Student: The target is a Uma2 family endonuclease from Chloroflexota, and the sequence may be one domain of it: MPGDAWDELVEGEIFRMSPPGYLHGKIEVRFITLLNNFVNAHQLGDVIGGEAGIYTHREPDSIRGVDVAFVSHQQMERAQSVTYLDVAPELIVEIMSPNDRWSDIMDKLEEYFAIGVKLVWVADPQRQEVLVYRSLVDVERLTPEDELKGDDVLPGFSAPVSELLQT
The starting minibinder, 82 residues long, is: DNGERFLEELQEIIDFFRRQGVDVSGLEGLYREVSANIDSMTPEDIEAVGRRHLADHPNLLIHFIPFLYMFVRRVALEAARQ

This is the structural model for those sequences.
Amino acid sequence: MPGDAWDELVEGEIFRMSPPGYLHGKIEVRFITLLNNFVNAHQLGDVIGGEAGIYTHREPDSIRGVDVAFVSHQQMERAQSVTYLDVAPELIVEIMSPNDRWSDIMDKLEEYFAIGVKLVWVADPQRQEVLVYRSLVDVERLTPEDELKGDDVLPGFSAPVSELLQT
Amino acid sequence: DNGERFLEELQEIIDFFRRQGVDVSGLEGLYREVSANIDSMTPEDIEAVGRRHLADHPNLLIHFIPFLYMFVRRVALEAARQ
Repeated sequence: MPGDAWDELVEGEIFRMSPPGYLHGKIEVRFITLLNNFVNAHQLGDVIGGEAGIYTHREPDSIRGVDVAFVSHQQMERAQSVTYLDVAPELIVEIMSPNDRWSDIMDKLEEYFAIGVKLVWVADPQRQEVLVYRSLVDVERLTPEDELKGDDVLPGFSAPVSELLQT
Repeated sequence: DNGERFLEELQEIIDFFRRQGVDVSGLEGLYREVSANIDSMTPEDIEAVGRRHLADHPNLLIHFIPFLYMFVRRVALEAARQ
């Protein structure tokens, strides 16, 4: 894992990121597995994990490592980079870690929606909630009794929040 | 000073939503009450103040609660490392 997988660039400045904890990794694998199985079964696009870098701003550059992203085949056809993704995923999943600042999560959300991301899921393993952002101001809170759905981004996708956040 | 840090981070949230054109008056009232009383407040007291000021602002409450919880957790982790 090169050093750039642990770094984020925000408006030309480098920020060193700590590796995530193992419980974060376990939850991440659950999201990747369920999303990738569904996306491949329906031939919708690509699921990307592993803190993959995505450009959120240019000149100066901002690059964010995302926990999980879904990119439709249509969007992927527009990509020109072979390193960091230079098109907006339709879906981003962010899984909270104990050391995160909420304002940093909010800054990421602003960046994602600015480049054209359609749907962001913010998973909180500690509180056992998923926040579904359809815009910066359109948020829905889901609990373990709820189903997480993919809207128009992943039509027909549904998974119990209790299964996604099971540790 | 953790009280000062909390208020600085809360101001960042207020500024964020103000930039989005959101009515932040509930957050501003929350800020003022916590600022005036922070030396005598537990995290549970702060949560109750937030629920009162944001009762009519459910989307803001959805953001305030995880903010508070994450802040308290970060402070606890820092204390454990000392």
All the binding effects we discuss are computed from predicted structures, and none has been measured. The first mutation is Arg73→Val, on the binder's helix 4. Arg73 only grazes the target's Pro98. What does the change do?

Tutor: The calculation neither favors nor disfavors it, so the starting design stays the best design so far. Val73 still only skims Pro98, and now Gln126 too. A weak contact has been swapped for another weak contact, which probably explains the tie.

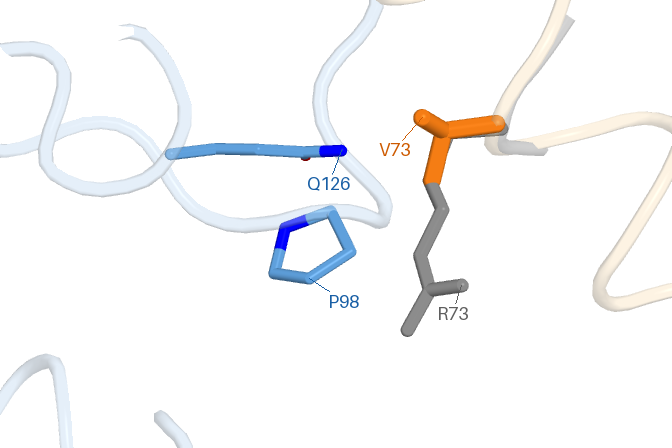
Arg73→Val on the binder, with the old side chain in gray, the new one in orange, and the target's Pro98 and Gln126 in blue. In every panel, a dashed line is a polar contact in that particular model; some don't hold up in repeat predictions, and the text doesn't count them.

Student: Next is Glu9→Thr, on helix 1. Glu9 lies against the target's Arg101 and forms a salt bridge with it. How does the mutant compare?

Tutor: It is a poorer predicted binder, and the starting design is kept. Thr9 has no lasting contact with the target. The binder's Glu12 also loses its salt bridge with Arg101 and its hydrogen bond to Ser103, while Phe17 and Val22 gain contact with Val137. The likely reason is charge: threonine is neutral and cannot pair with a positive arginine.

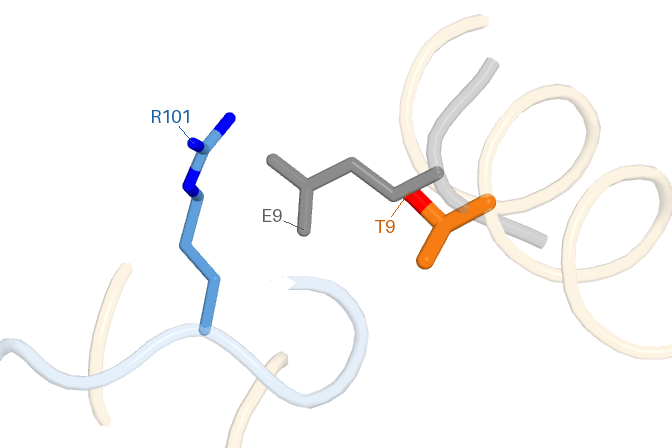
Glu9→Thr on the binder, near the target's Arg101.

Student: Now Pro66→Ser, within helix 4. Pro66 rests against the target's Trp102. Does serine change the prediction?

Tutor: Yes, the calculation favors this mutant, and it becomes the best design so far. Ser66 itself makes only slight contact with Trp102 and Leu131. Elsewhere, the binder's His63 reaches Met106 and Arg73 gains a hydrogen bond to Gln126, though Glu12, Ile13 and Phe17 each lose a contact. The gain may come less from serine's own contacts than from removing proline, which lacks the backbone N–H that helices normally use for hydrogen bonding.

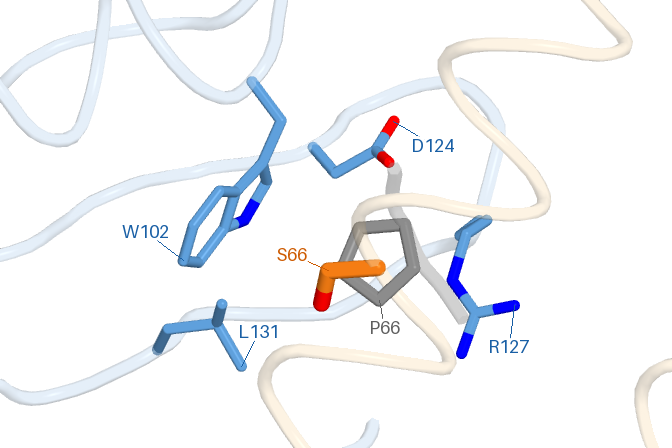
Pro66→Ser on the binder, with the target's Trp102, Asp124, Arg127 and Leu131.

Student: Ile62→Trp is also on helix 4. Ile62 sits against the target's Val139 and Arg141. What happens with a much larger side chain there?

Tutor: The larger side chain is expected to hurt, so the Ser66 design remains the best. Trp62 keeps both of those contacts, and the binder's Ile13, Phe17 and Asn59 even pick up new ones, while His63 loses Val139. The contact list doesn't account for the result. Tryptophan's bulk may be poorly accommodated, but that is only a guess.

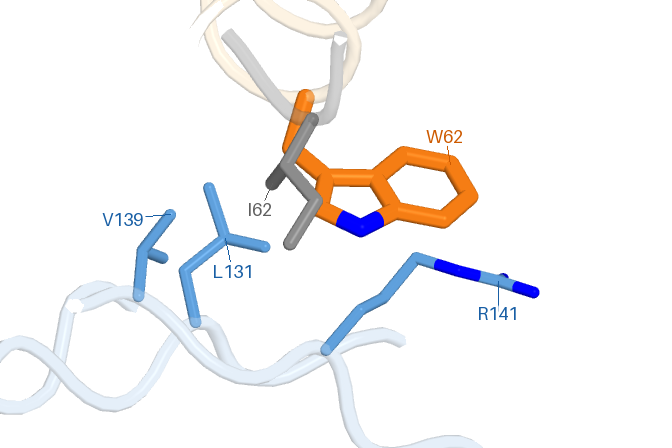
Ile62→Trp on the binder, beside the target's Leu131, Val139 and Arg141.

Student: The next mutant carries two mutations, Glu9→Ile + Arg81→Tyr. Glu9 has its salt bridge with the target's Arg101, and Arg81, late in helix 4, only brushes Asn99. What is the verdict?

Tutor: Together they make a poorer predicted binder, and the best design so far is unchanged. Neither Ile9 nor Tyr81 holds a steady contact with the target, and the binder's Glu12 again loses its salt bridge with Arg101. A nonpolar isoleucine cannot replace glutamate's charge, which fits the threonine result. Still, the pair was tried together, so the share due to Tyr81 is unknown.

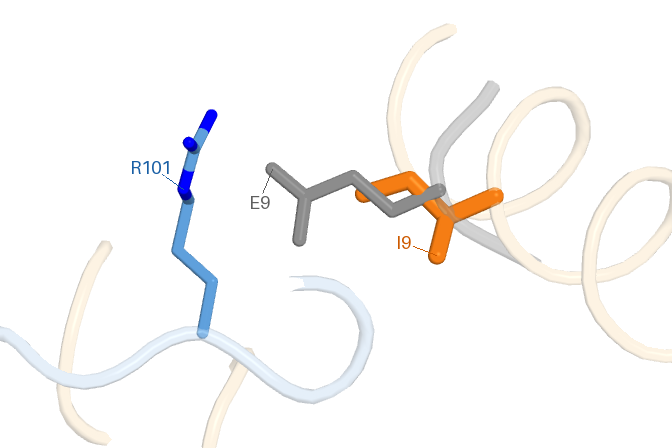
Glu9→Ile on the binder, near the target's Arg101.

Student: Back to position 66, with Ser66→Leu. Ser66 makes slight contact with the target's Trp102 and Leu131. Would a greasy side chain do more?

Tutor: The prediction hardly moves, so serine stays. Leu66 does touch more, lying against Met96, Trp102 and Leu131, but the binder's His63 loses its contact with Val139. Extra nonpolar surface here may be offset by that loss.

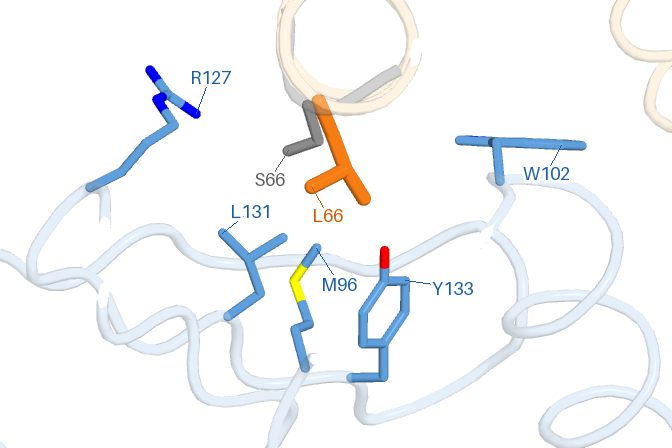
Ser66→Leu on the binder, with the target's Met96, Trp102, Arg127, Leu131 and Tyr133.

Student: Another double mutant: Gln20→Leu + Leu30→Ile. Gln20, on helix 1, lightly touches the target's Glu110 and Leu136. Leu30, on helix 2, has no steady contact with the target. How do they fare?

Tutor: The pair is a better predicted binder, and both mutations are carried forward in the new best design. Leu20 now rests firmly against Leu136, while Ile30 still makes no steady contact with the target. Elsewhere, Phe16 loses Glu110 and His63 loses Val139. Matching a nonpolar side chain to the target's nonpolar Leu136 may help, but the two changes were never separated, so the credit can't be assigned.

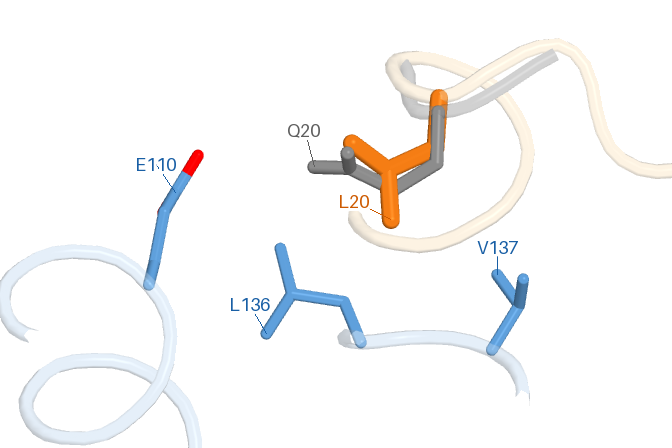
Gln20→Leu on the binder, with the target's Glu110, Leu136 and Val137.

Student: Then Glu9→His + Asn59→Asp. Glu9 still pairs with the target's Arg101. Asn59, at the start of the helix 4 contact surface, lies against Val139 and hydrogen-bonds to its backbone. What does the calculation say?

Tutor: It disfavors the pair, and neither mutation is kept. His9 has no lasting contact, and the binder's Glu12 loses its salt bridge with Arg101. Asp59 still touches Val139 but loses the hydrogen bond, and its negative charge now sits close to the target's Asp138. Losing one attraction and adding a repulsion both plausibly contribute, in unknown proportions.

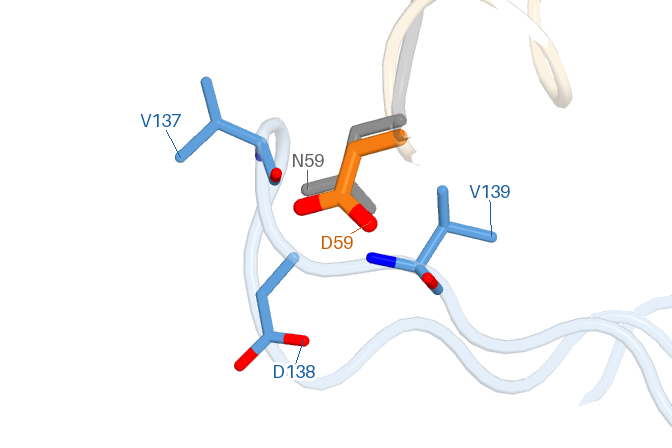
Asn59→Asp on the binder, near the target's Val137, Asp138 and Val139.

Student: Arg74→Tyr, on helix 4, looks interesting. Arg74 touches the target's Asn99 and Arg101, and its positive charge is close to that of Arg101. Does removing the charge pay off?

Tutor: Not visibly: the mutant is predicted to bind about as well as its parent, so Arg74 stays. Tyr74 keeps both contacts without the like charge. However, the binder's Glu12 loses its salt bridge with Arg101 and Met70 loses Ile105, while His63 and Leu77 gain contacts. Those gains and losses may roughly cancel.

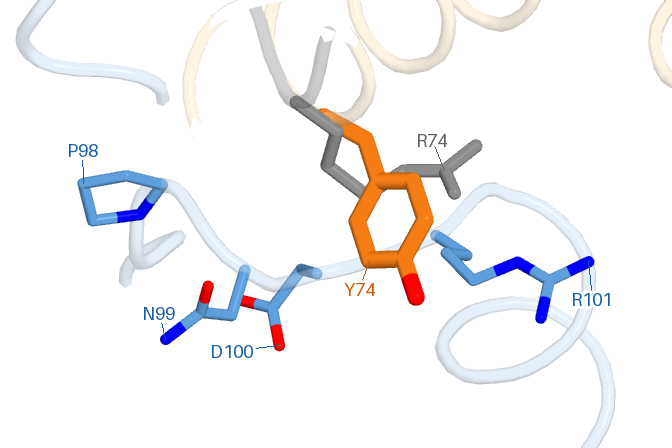
Arg74→Tyr on the binder, with the target's Pro98, Asn99, Asp100 and Arg101.

Student: What about His63→Tyr, in the middle of the helix 4 surface? His63 touches the target's Trp102, Met106 and Tyr133, and hydrogen-bonds to the backbone of Leu136.

Tutor: This one is expected to hurt, and histidine is retained. Tyr63 keeps Trp102, Tyr133 and the hydrogen bond to Leu136's backbone, and trades Met106 for Val139. So many contacts survive that they don't explain the drop. Tyrosine's larger size could be a poor fit, though that is an inference.

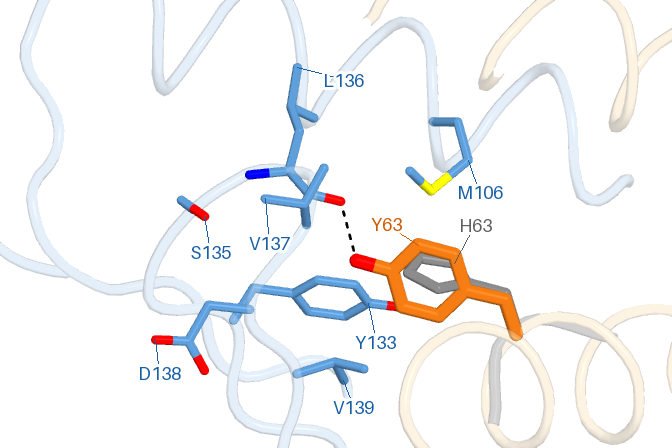
His63→Tyr on the binder, with target residues including Met106, Tyr133, Leu136 and Val139.

Student: Position 66 again, this time Ser66→Ile. Ser66 now lightly touches the target's Met96, Trp102 and Leu131. Is a branched side chain any different?

Tutor: The calculation sees no real difference, and serine remains. Ile66 settles against Leu131, but its light contacts with Met96 and Trp102 go. The binder's His63 gains Val139 as Asn59 loses it. With serine, leucine and isoleucine predicted to be nearly level, side-chain size seems to matter little here, which fits the idea that losing proline was what counted.

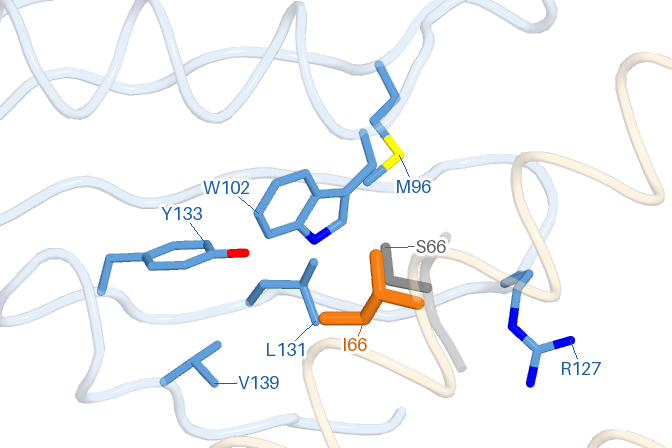
Ser66→Ile on the binder, with target residues including Met96, Trp102, Leu131 and Val139.

Student: Two on helix 1 now: Phe17→Ala + Leu20→Met. Phe17 lies against the target's Trp102 and Val137, and Leu20 against Leu136. Do these changes matter?

Tutor: They do, and the mutant is a poorer predicted binder, so Phe17 and Leu20 both stay. Ala17 has no steady contact with the target, and Met20 only grazes Glu110 and Leu136. The binder's Phe16 also loses Leu136. Alanine is probably too small to replace phenylalanine's contacts, but the weaker hold at position 20 may share the blame.

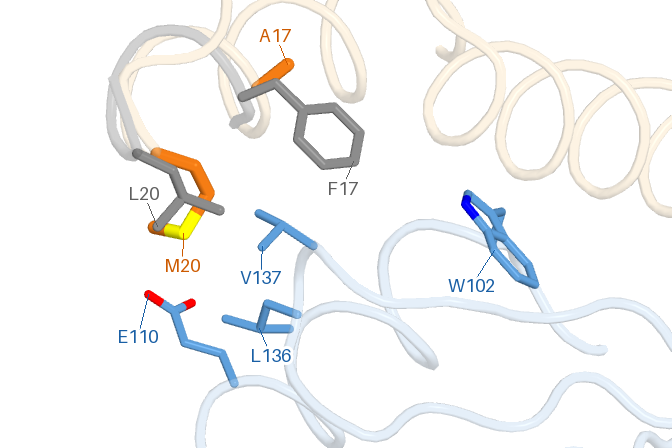
Phe17→Ala + Leu20→Met on the binder, with the target's Trp102, Glu110, Leu136 and Val137.

Student: The next pair is Ile13→Asp + Phe67→Ile. Ile13, on helix 1, and Phe67, on helix 4, both lie against the target's Trp102. How does this one turn out?

Tutor: The calculation disfavors it heavily, a far larger drop than a tie or a modest loss, and the best design so far is unchanged. Asp13 only skims Trp102 and Met106, while Ile67 still rests against Trp102. A charged side chain suits a nonpolar surface badly, so Asp13 is a natural suspect. Ile67 also gives up an aromatic ring, and the pair can't be split.

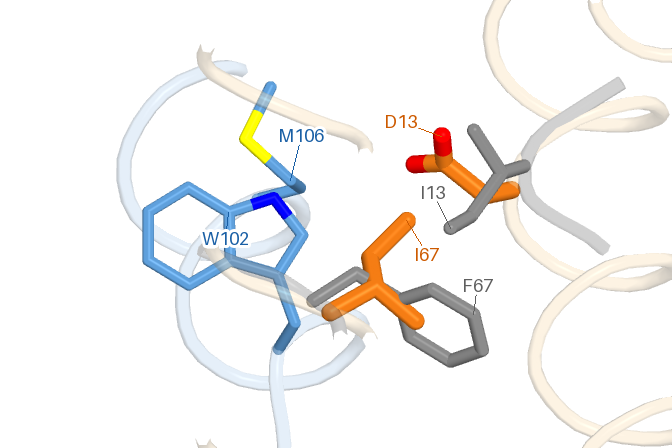
Ile13→Asp + Phe67→Ile on the binder, around the target's Trp102 and Met106.

Student: Position 63 returns with His63→Asn. His63 still touches the target's Trp102, Met106 and Tyr133, with its hydrogen bond to Leu136's backbone. Can a smaller polar residue cope?

Tutor: It more than copes: asparagine gives a better predicted binder, and this mutant becomes the best design so far. Asn63 loses Met106 and the Leu136 hydrogen bond, but keeps Trp102 and Tyr133. It now hydrogen-bonds to Tyr133, and its own backbone hydrogen-bonds to Trp102. A compact polar side chain may suit this spot better than histidine or the bulkier tyrosine.

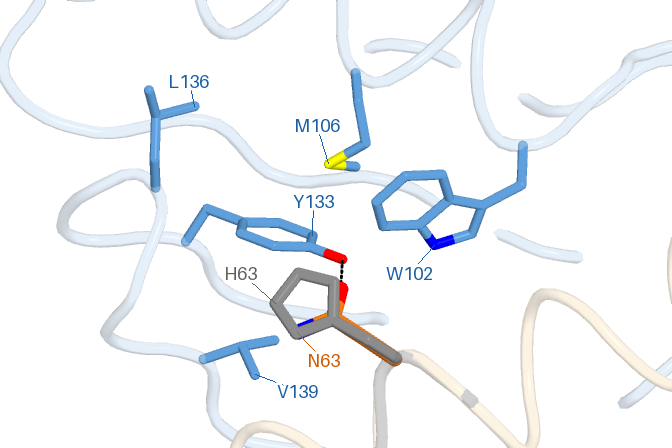
His63→Asn on the binder, with the target's Trp102, Met106, Tyr133, Leu136 and Val139.

Student: Tyr69→Val comes next, on helix 4. Tyr69 lies against the target's Arg127. Is the ring needed?

Tutor: Apparently not, since the prediction stays about level and tyrosine is simply left in place. Val69 still lies against Arg127, which may be why little changes, although the backbone hydrogen bond from the binder's Asn63 to Trp102 disappears.

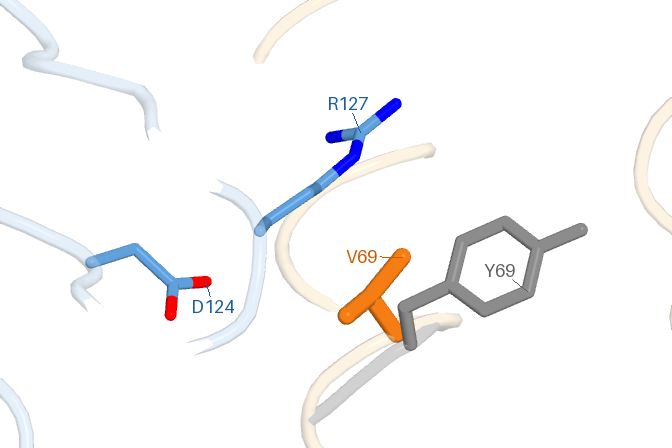
Tyr69→Val on the binder, with the target's Asp124 and Arg127.

Student: And Tyr69→Phe, which keeps the ring but drops the hydroxyl? The old contact is the same one, with the target's Arg127.

Tutor: Again there is no meaningful change, and Tyr69 stays. Phe69 holds the same contact with Arg127. The hydroxyl makes no listed hydrogen bond to the target, so losing it probably costs little.

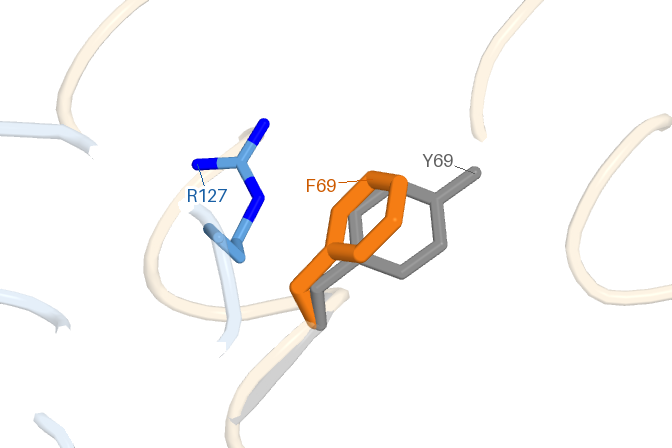
Tyr69→Phe on the binder, beside the target's Arg127.

Student: Now Phe17→Leu + Arg73→Tyr. Phe17 touches the target's Trp102. Arg73 has become busier, lying against Pro98 and Gln126, with a salt bridge to Asp124 and a hydrogen bond to Gln126. What is the effect?

Tutor: The double mutant is expected to hurt, and neither mutation is adopted. Leu17 has no steady contact with the target. Tyr73 keeps Pro98, Gln126 and the hydrogen bond, but an uncharged tyrosine cannot maintain the salt bridge with Asp124. Phe16 and Ile62 each lose a contact as well. Both changes could plausibly cost something, and the prediction doesn't separate them.

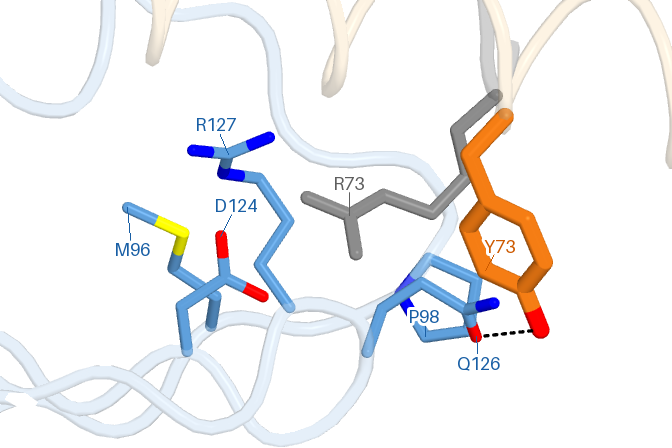
Arg73→Tyr on the binder, with target residues including Pro98, Asp124 and Gln126.

Student: Then Phe17→Ile + Arg74→Lys. Phe17 touches the target's Trp102. Arg74 touches Asn99 and Arg101, hydrogen-bonds to Asp100's backbone, and has its charge close to that of Arg101. Is this gentler swap tolerated?

Tutor: No, it too is a poorer predicted binder, and the Asn63 design is retained. Ile17 only skims Trp102. Lys74 keeps the contact with Arg101, and the like charge with it, but loses Asn99 and the hydrogen bond to Asp100. Isoleucine lacks phenylalanine's aromatic ring, which may weaken the contact with Trp102, though Lys74 may be just as responsible.

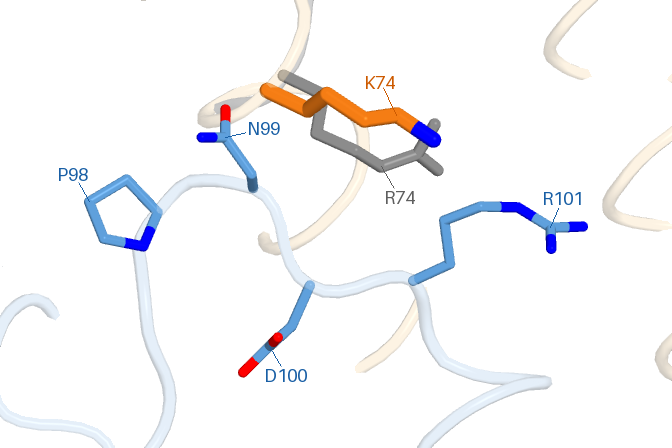
Arg74→Lys on the binder, with the target's Pro98, Asn99, Asp100 and Arg101.

Student: So which design finishes as the best?

Tutor: The Asn63 design does. It differs from the start by Pro66→Ser, Gln20→Leu + Leu30→Ile, and His63→Asn, and the calculation favors it over the start by a large margin. Its sequence is: DNGERFLEELQEIIDFFRRLGVDVSGLEGIYREVSANIDSMTPEDIEAVGRRHLADHPNLLINFISFLYMFVRRVALEAARQ

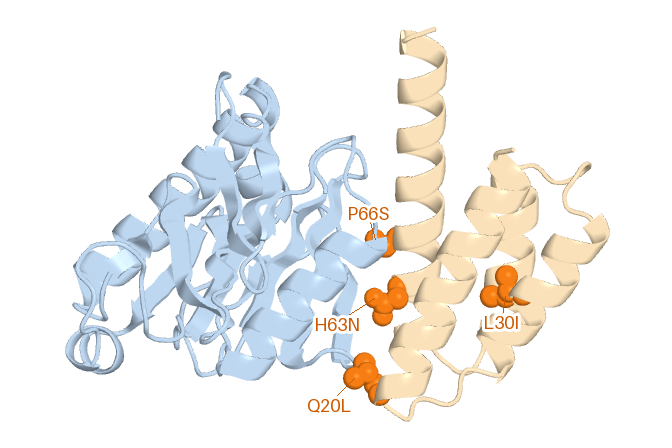
The whole final complex, with the target in pale blue, the binder in pale orange, and the side chains that differ from the start as orange spheres.

Student: What, then, does this target want from a binder?

Tutor: The predictions favor two helices, 1 and 4, gripping a nonpolar patch centered on the target's Trp102, with charged contacts around it.

On helix 1, they favor a negative side chain at position 9, facing Arg101. Threonine alone is disfavored there, and isoleucine and histidine each appear in disfavored pairs. Position 17 seems to want phenylalanine: alanine, leucine and isoleucine all come with poorer predictions, though always alongside a second mutation. Position 13 probably needs a nonpolar residue and should avoid a negative charge, with the same caution about pairing. Leucine at position 20 looks suitable against Leu136, but its benefit was never isolated from Ile30.

On helix 4, a compact polar asparagine is favored at 63, and tyrosine is disfavored. Isoleucine is preferred to tryptophan at 62. At 59, asparagine looks safer than aspartate, which sits near Asp138. Position 66 accepts serine, leucine or isoleucine about equally, and proline is best avoided. Position 69 is tolerant, provided the side chain still reaches Arg127.

Arginine at 73 can pair with Asp124 in the final design, yet valine there made no difference in the starting one, so its value may depend on its surroundings. At 74, tyrosine does about as well as arginine, while lysine is seen only in a disfavored pair.

The broader lesson is that counting contacts isn't enough. Leu66 gains contacts without a predicted benefit, and Tyr63 keeps most of its contacts yet is expected to hurt. Charge, size and polarity have to suit each spot, and only experiments can show whether any of these designs really binds.